Researcher: The target is a SirA family protein from Wenzhouxiangella marina: MTNAGSLSDSKPVEPTRRLDTSGKLCPVPVVEARSMLAEMRPGEVLDVIATDPLAELDLAVMCERTGHRLLSAVTRDGVVRVRIEVGVDSRAR

The starting nanobody, numbered sequentially along its chain, is: QVQLVESGGGLVQPGGSLRLSCAASGFTFSGATMNWYRQVPGQGLEWVTSIQPSGRTYYADSVKGRFTVSRDNPKSTVSLQMNSLKPEDTGVYYCMALDFSGPIEAHWGQGTQVTVSS

Predicted starting complex, target first:
């Protein structure tokens, strides 16, 4: 059970889903992320974990082209964690 | 028919330089992320560098300061300037395009051999 009182008061955005692509290489992380984001609703947040050095770069370009918003990307010890918010125009053709 | 054709590989002495080129056709080059990978003997495929549609560049730690990637969108080419070459840079260098048009697809070239040896 999440602590609704401490998180919802100041920032309504929180990760809705997690996608772990550790050990998978380009283009798999970006393909899987795009597919999952297409199933989510605007404003929801995907937390992508990857070990492919291209994942952050590919995700950034994908977000720009699909209307999703890259919130953050942090790399530590060869693992990148990227948070992506589903945009209102995410179902663009 | 997507094509990526690498050129410019060869034999060079340690400390020398080479310039690789990748000629692309069959996709929207200006909208793709262009990448260089290498297959080093006895090791797996290793990412070397990327250049985004925006022109932003990224490098593996092992090549930072020695390699420079660039792109020429009107000519649909990406280039890799390799300076201060070391024997450990020996391998087959592949150009790869990540094409974001339609389904996201990776397109690979056939590779060009780089040998750094005295």
């Amino acid at each position: 059970m999440t602590n609704a009182g401490s998180l919802s008061d100041s920032k309504p955005v929180e990760p809705t889903r997690r996608l772990d692509t550790s050990g998978k290489l380009c283009p798999v992380p970006v393909v899987e992320a795009r597919s999952m984001l297409a199933e989510m609703r605007p404003g929801e947040v995907l937390d992508v974990i990857a070990t492919d050095p291209l994942a952050e770069l590919d995700l950034a370009v994908m977000c720009e082209r699909t209307g999703h918003r890259l919130l953050s990307a942090v790399t530590r010890d060869g693992v990148v964690r990227v948070r992506i918010e589903v945009g209102v125009d995410s179902r663009a053709r | 028919q997507v094509q990526l054709v690498e050129s410019g590989g060869g034999l060079v002495q340690p400390g020398g330089s080479l310039r690789l080129s990748c000629a692309a056709s069959g996709f929207t080059f200006s909208g793709a992320t262009m990448n260089w990978y290498r297959q080093v003997p006895g090791q797996g495929l290793e990412w070397v560098t990327s250049i985004q549609p925006s022109g932003r560049t990224y490098y593996a730690d092992s090549v930072k300061g020695r390699f420079t990637v660039s792109r020429d969108n009107p000519k649909s080419t990406v280039s890799l300037q390799m300076n201060s070459l070391k024997p450990e840079d020996t391998g087959v260098y592949y150009c790869m395009a990540l094409d974001f048009s339609g389904p996201i697809e990776a397109h690979w070239g056939q590779g060009t051999q780089v040998t750094v040896s005295s």

Modeller: All structures and binding outcomes here are computer predictions, with no experimental measurement behind them.

Researcher: What does the first trial, F100→W in the binder's CDR3, do?

Modeller: It ranks lower than the starting design. F100 rests against the target's helical residues V61, M62 and R65, whereas the tryptophan variant cannot be placed reliably. The larger double ring may not fit there.

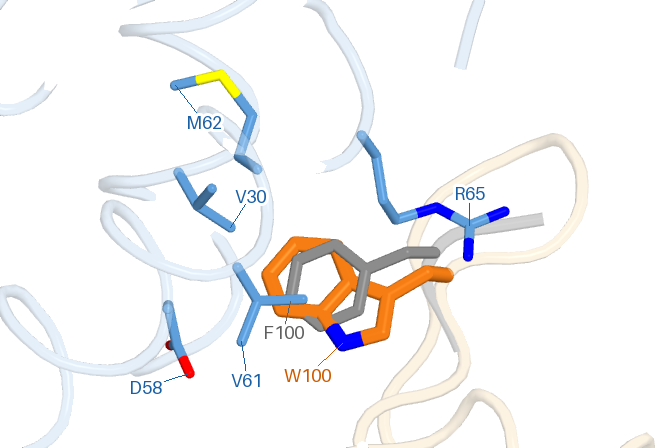
F100→W near the target's V61, M62 and R65, with the old side chain gray, the new one orange and target residues blue. Dashes in these pictures mark polar contacts in a single prediction; the discussion ignores those that don't recur across predictions.

Researcher: What about S50→A in CDR2?

Modeller: That is a far poorer predicted binder. S50 only grazes the target's L54, yet removing its hydroxyl leaves the binding position uncertain. So faint a contact doesn't explain so large a loss.

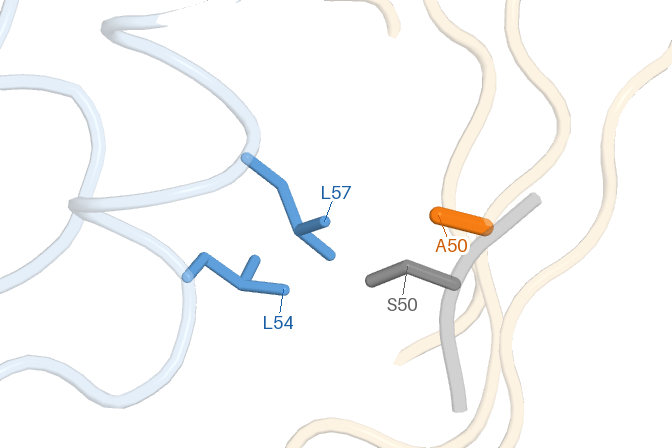
S50→A beside the target's L54 and L57.

Researcher: Suppose Y58→Q in CDR2 comes with P103→D and I104→L in CDR3.

Modeller: The combination ranks far worse. Originally the binder's Y58 lies against the target's L57, P103 brushes R34, and I104 covers V30, V31 and R34. The variant has no dependable placement. Glutamine is more polar, aspartate adds charge and leucine branches differently, but their effects can't be separated.

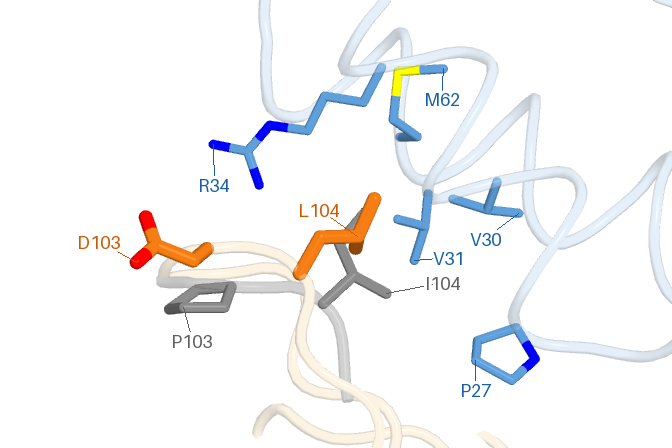
I104→L and P103→D near the target's V30, V31 and R34.

Researcher: How do S50→M and Q52→L in CDR2 fare with L98→Y in CDR3?

Modeller: They are predicted to weaken binding greatly. In the starting design, the binder's S50 skims the target's L54, Q52 meets V61, and L98 sits against P27 and D58. The new complex is too uncertain to show which mutation is responsible.

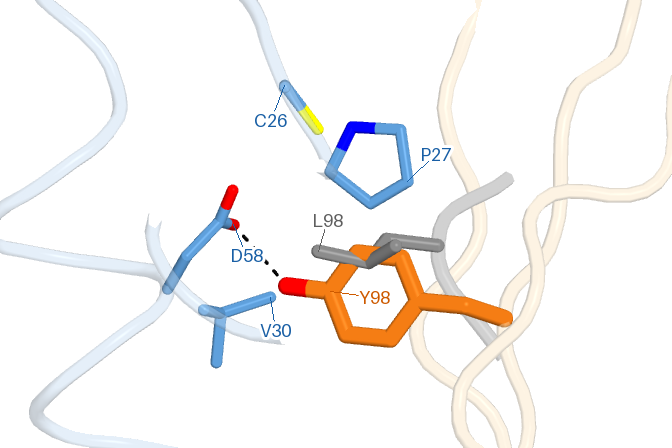
L98→Y with the target's C26, P27, V30 and D58.

Researcher: And I104→M alone?

Modeller: It ranks far lower. Isoleucine fits against the target's V30, V31 and R34, while methionine yields no convincing arrangement. Both are hydrophobic, so this helical patch probably cares about shape, preferring a compact branched side chain to a long flexible one.

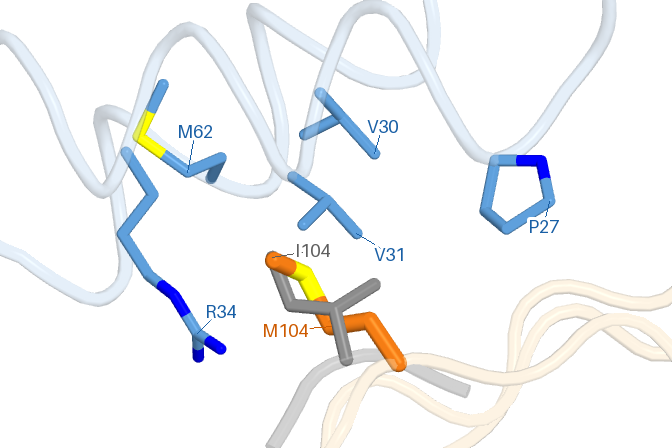
I104→M facing the target's V30, V31 and R34.

Researcher: What happens with N35→G in CDR1?

Modeller: Predicted binding diminishes sharply. N35 makes only glancing contact with the target's L54, and with glycine the binder has no clear position. Removing the side chain might leave a gap or loosen the binder locally.

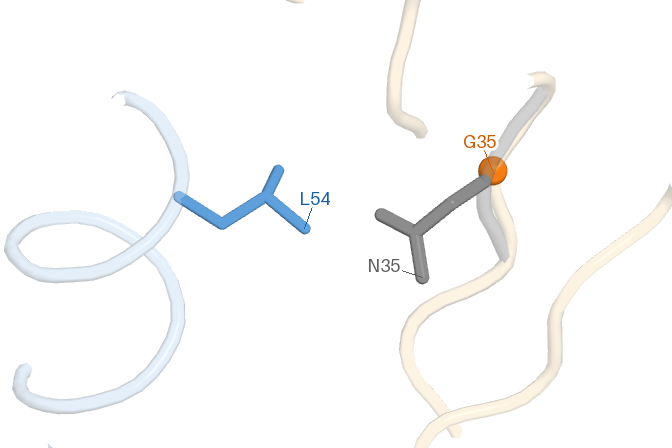
N35→G near the target's L54, with the variant overlaid on the earlier design's pose.

Researcher: And N35→K?

Modeller: This one ranks far higher and becomes the running best. Where asparagine just brushes the target's L54, lysine lies against it and forms a salt bridge with the target's D58. Its hydrocarbon stem suits the leucine and its positive tip suits the aspartate, which plausibly explains the gain.

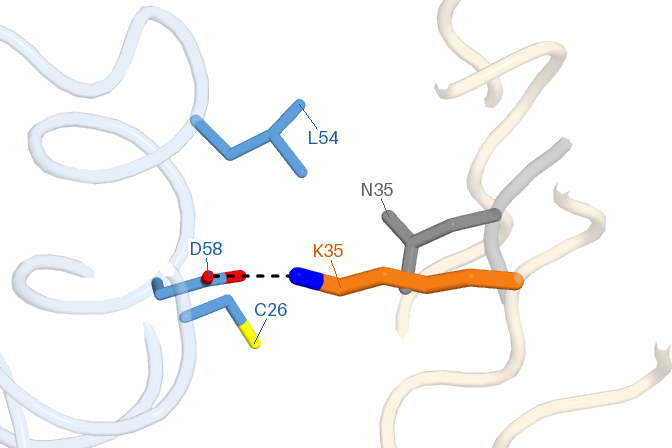
N35→K among the target's C26, L54 and D58.

Researcher: With K35 in place, what do G31→S in CDR1, S50→R and L98→F do?

Modeller: Together they rank far worse. The binder's G31 has a backbone hydrogen bond to the target's R65, which serine loses. Unlike S50, which now lacks steady contact, R50 reaches the target's L57 and forms a salt bridge with D58. F98 adds P27 and V30 neither of which it needs to trade for the leucine's contacts, except that P27 is already shared, so V30 is the only newcomer beside C26 and D58.

Elsewhere, the binder's M96 gains the target's C26 and F100 gains D58, but Q52 and P53 lose V61, and F100 loses M62. The new contacts apparently don't make up for those lost.

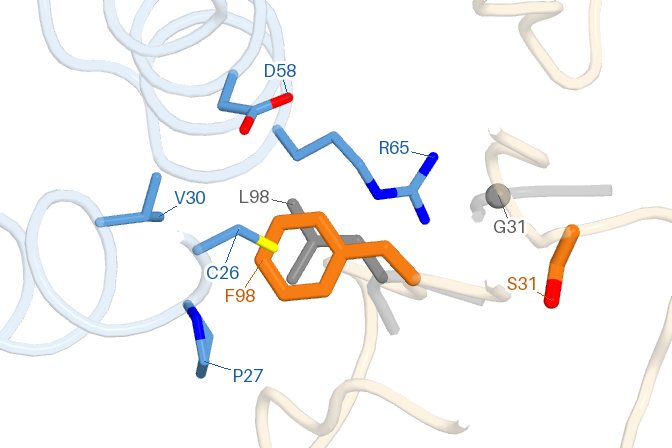
L98→F and G31→S with the target's C26, P27, V30, D58 and R65.

Researcher: How does F100→L compare with the running best?

Modeller: It is a much poorer predicted binder. Leucine still touches the target's V61 and R65 but loses M62. Phenylalanine's flat ring seems to cover this helix better.

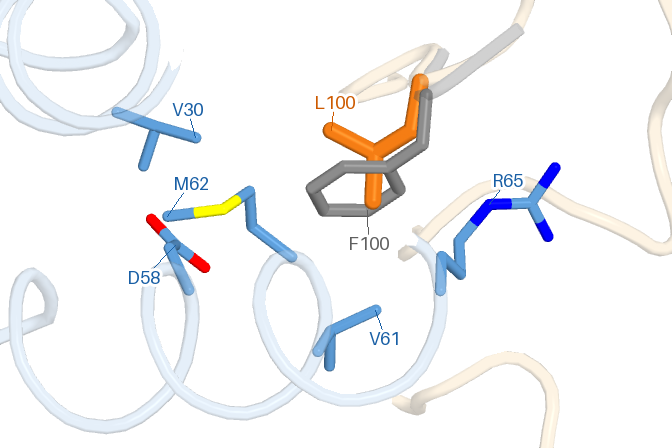
F100→L beside the target's V61, M62 and R65.

Researcher: What if Q52→M accompanies F100→S and G102→Y in CDR3?

Modeller: That trial ranks far lower. Beforehand, the binder's Q52 meets the target's V61, F100 spans V61, M62 and R65, and G102's backbone hydrogen-bonds to R34. Afterwards, no placement is trustworthy. Losing the ring or replacing a flexible glycine could each matter, but neither is isolated.

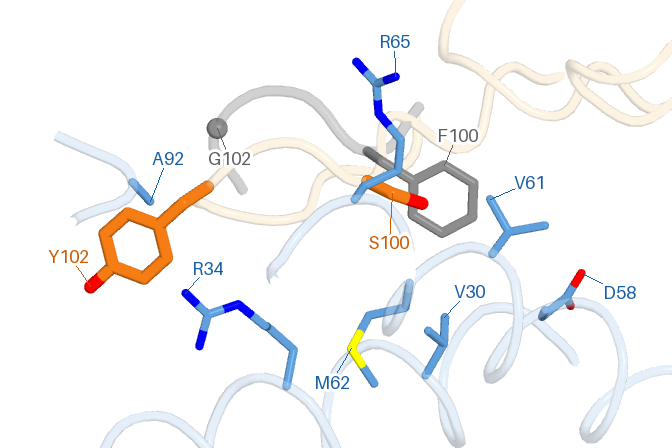
F100→S and G102→Y near the target's R34, V61, M62 and R65.

Researcher: And F100→Y by itself?

Modeller: It ranks about level, so the running best keeps phenylalanine. Tyrosine contacts the same target residues, V61, M62 and R65. It preserves the six-membered ring, and its hydroxyl brings no evident benefit.

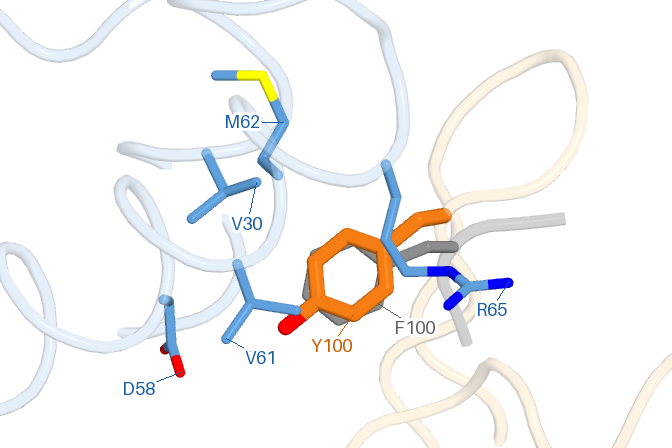
F100→Y alongside the target's V61, M62 and R65.

Researcher: What comes of T33→K in CDR1?

Modeller: It is predicted to weaken binding severely. T33 lightly touches the target's D58 and V61, while the lysine variant has no reliable pose. A long, charged side chain may crowd this spot or repel the binder's K35. Being near an aspartate is evidently not enough to favor lysine.

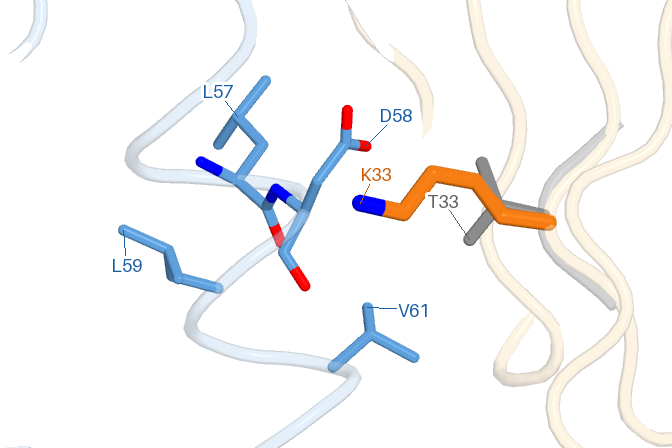
T33→K near the target's D58 and V61, with the variant overlaid on the earlier design's pose.

Researcher: How about F100→I?

Modeller: It ranks far worse. Isoleucine retains the target's V61, M62 and R65, and even adds a backbone hydrogen bond to R34, so the contacts don't explain the drop. Alongside leucine and tyrosine, it suggests that the ring's shape matters.

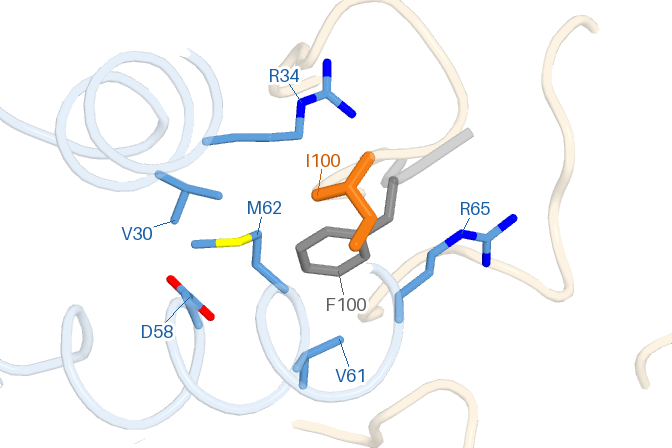
F100→I with the target's R34, V61, M62 and R65.

Researcher: What does S50→M do on its own?

Modeller: It is predicted to boost binding, and it joins K35 in the running best. Serine has no steady target contact, whereas methionine reaches the target's L57, a suitable hydrophobic partner. Its earlier appearance involved other mutations and lacked K35, so that result says little about methionine itself.

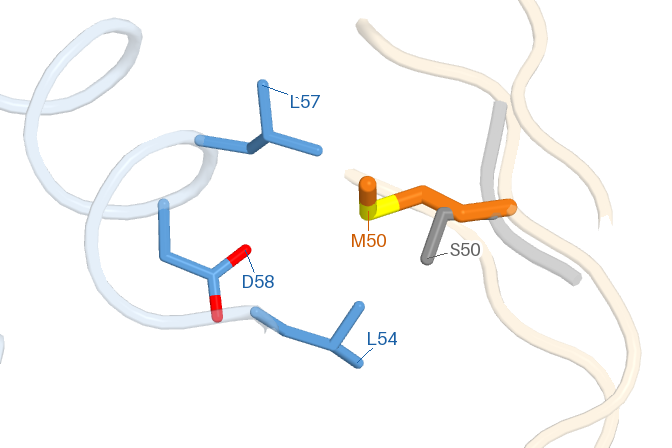
S50→M near the target's L54, L57 and D58.

Researcher: From there, what about L98→V?

Modeller: The design ranks far lower. L98 now nestles against the target's C26, V30 and D58, but valine merely grazes P27. The binder's F100 picks up V30, without rescuing the result. Valine is probably too short to fill this space.

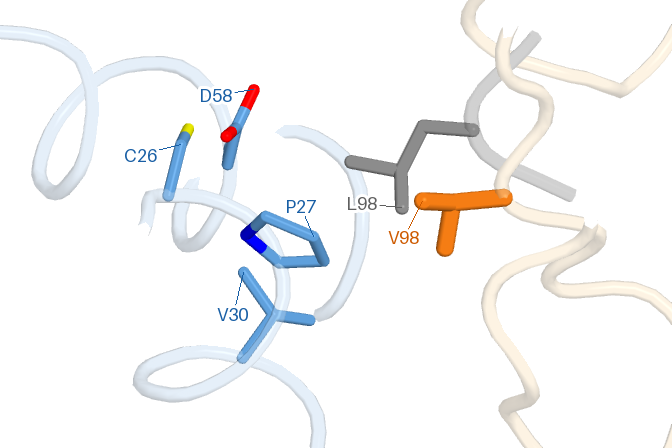
L98→V among the target's C26, P27, V30 and D58.

Researcher: Take Y58→F, L98→K and F100→Y together.

Modeller: Predicted binding weakens greatly. The binder's Y58 normally meets the target's L57, L98 meets C26, V30 and D58, and F100 meets V61, M62 and R65. The variant's position is unresolved. Since Y100 alone is neutral in an earlier design, suspicion falls on the others, perhaps on burying a charge at 98.

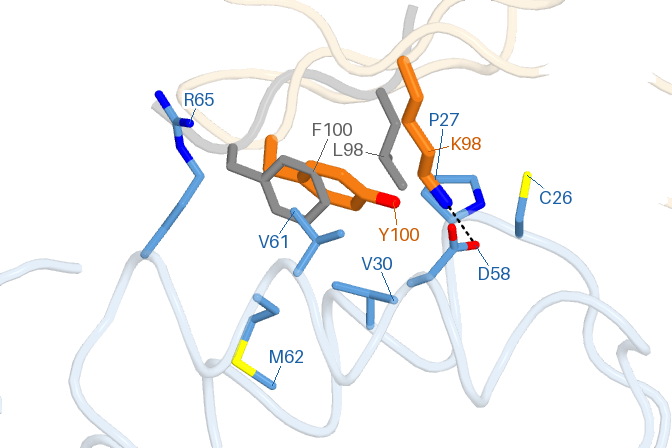
F100→Y and L98→K near the target's V30, D58, V61, M62 and R65.

Researcher: And M50→V, Y58→I and I104→V?

Modeller: This is a better predicted binder, and all three mutations enter the running best. The binder's position 50 switches from the target's L57 to L54, I58 keeps tyrosine's contact with L57, and V104 retains V30, V31 and R34. Compact, branched hydrophobic side chains seem to suit these surfaces, though none earns the credit alone.

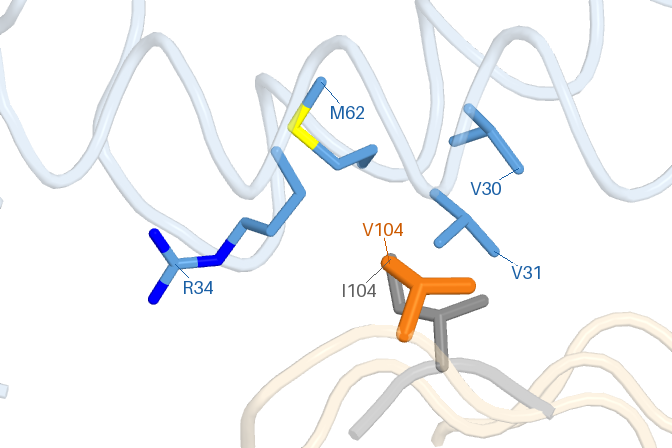
I104→V facing the target's V30, V31 and R34.

Researcher: What follows from M96→E, L98→Y and V104→R, all in CDR3?

Modeller: They rank far worse. In the running best, M96 skims the target's C26, L98 contacts C26, V30 and D58, and V104 covers V30, V31 and R34. The variant cannot be positioned with confidence. Arginine would bring positive charge toward the target's R34 and two valines, a plausible but unisolated problem.

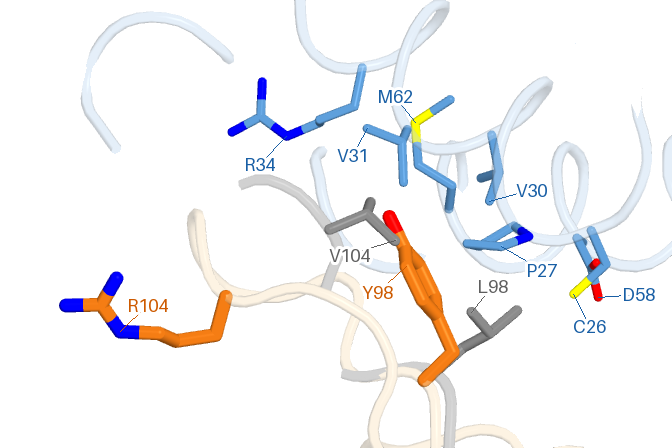
V104→R and L98→Y near the target's C26, V30, V31, R34 and D58, with the variant overlaid on the earlier design's pose.

Researcher: How do G31→I, L98→Y and G102→S fare?

Modeller: They are predicted to diminish binding substantially. The binder's I31 leans on the target's R65 but loses glycine's backbone hydrogen bond. Y98 adds P27 to leucine's contacts, and S102, like glycine here, only brushes R34. Meanwhile, the binder's Q52 and P53 lose the target's V61, and V104 loses V30. Added bulk may shift the binder, though the cause isn't isolated.

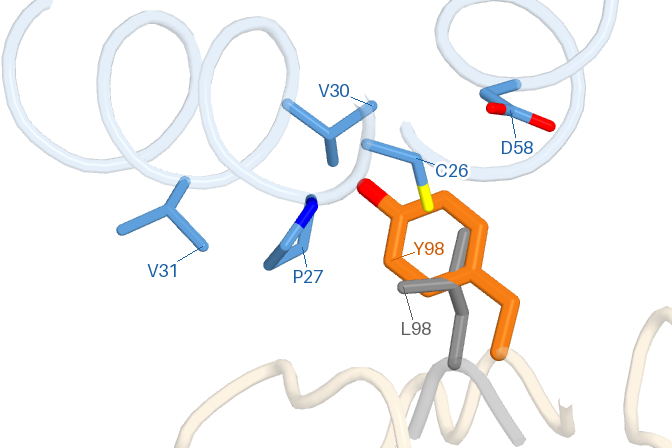
L98→Y with the target's C26, P27, V30 and D58.

Researcher: Which design is best overall?

Modeller: The one carrying N35→K, S50→V, Y58→I and I104→V. It ranks far higher than the start and has a confidently predicted interface. Its sequence is: QVQLVESGGGLVQPGGSLRLSCAASGFTFSGATMKWYRQVPGQGLEWVTVIQPSGRTIYADSVKGRFTVSRDNPKSTVSLQMNSLKPEDTGVYYCMALDFSGPVEAHWGQGTQVTVSS

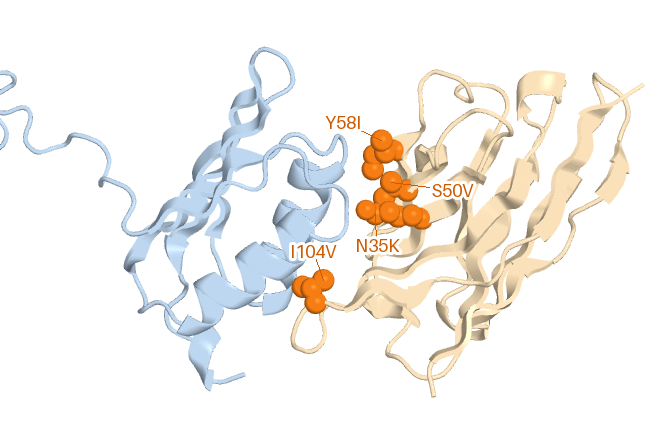
The final complex, with the target pale blue, the binder pale orange and side chains that differ from the start as orange spheres.

Researcher: What does this target want from a binder?

Modeller: The predictions favor close hydrophobic contact with its helices, plus a well-placed salt bridge. The clearest single gain is the binder's K35, against the target's L54 and D58. Nearby, the binder's W47 and V50 cover L54, and I58 covers L57.

In CDR3, they favor leucine at 98 against the target's C26, V30 and D58, phenylalanine or tyrosine at 100 against V61, M62 and R65, and valine or isoleucine at 104 against V30, V31 and R34. The best design also keeps the binder's G31 hydrogen-bonded to the target's R65, Q52 and P53 on V61, and A106 on P27.

They disfavor lysine at binder position 33, glycine at 35, alanine at 50, valine at 98, methionine at 104, and tryptophan, leucine or isoleucine at 100. Aromatic rings at 98 and replacements for the glycines at 31 and 102 rank poorly too, but appear only in combinations, so that warning is less certain.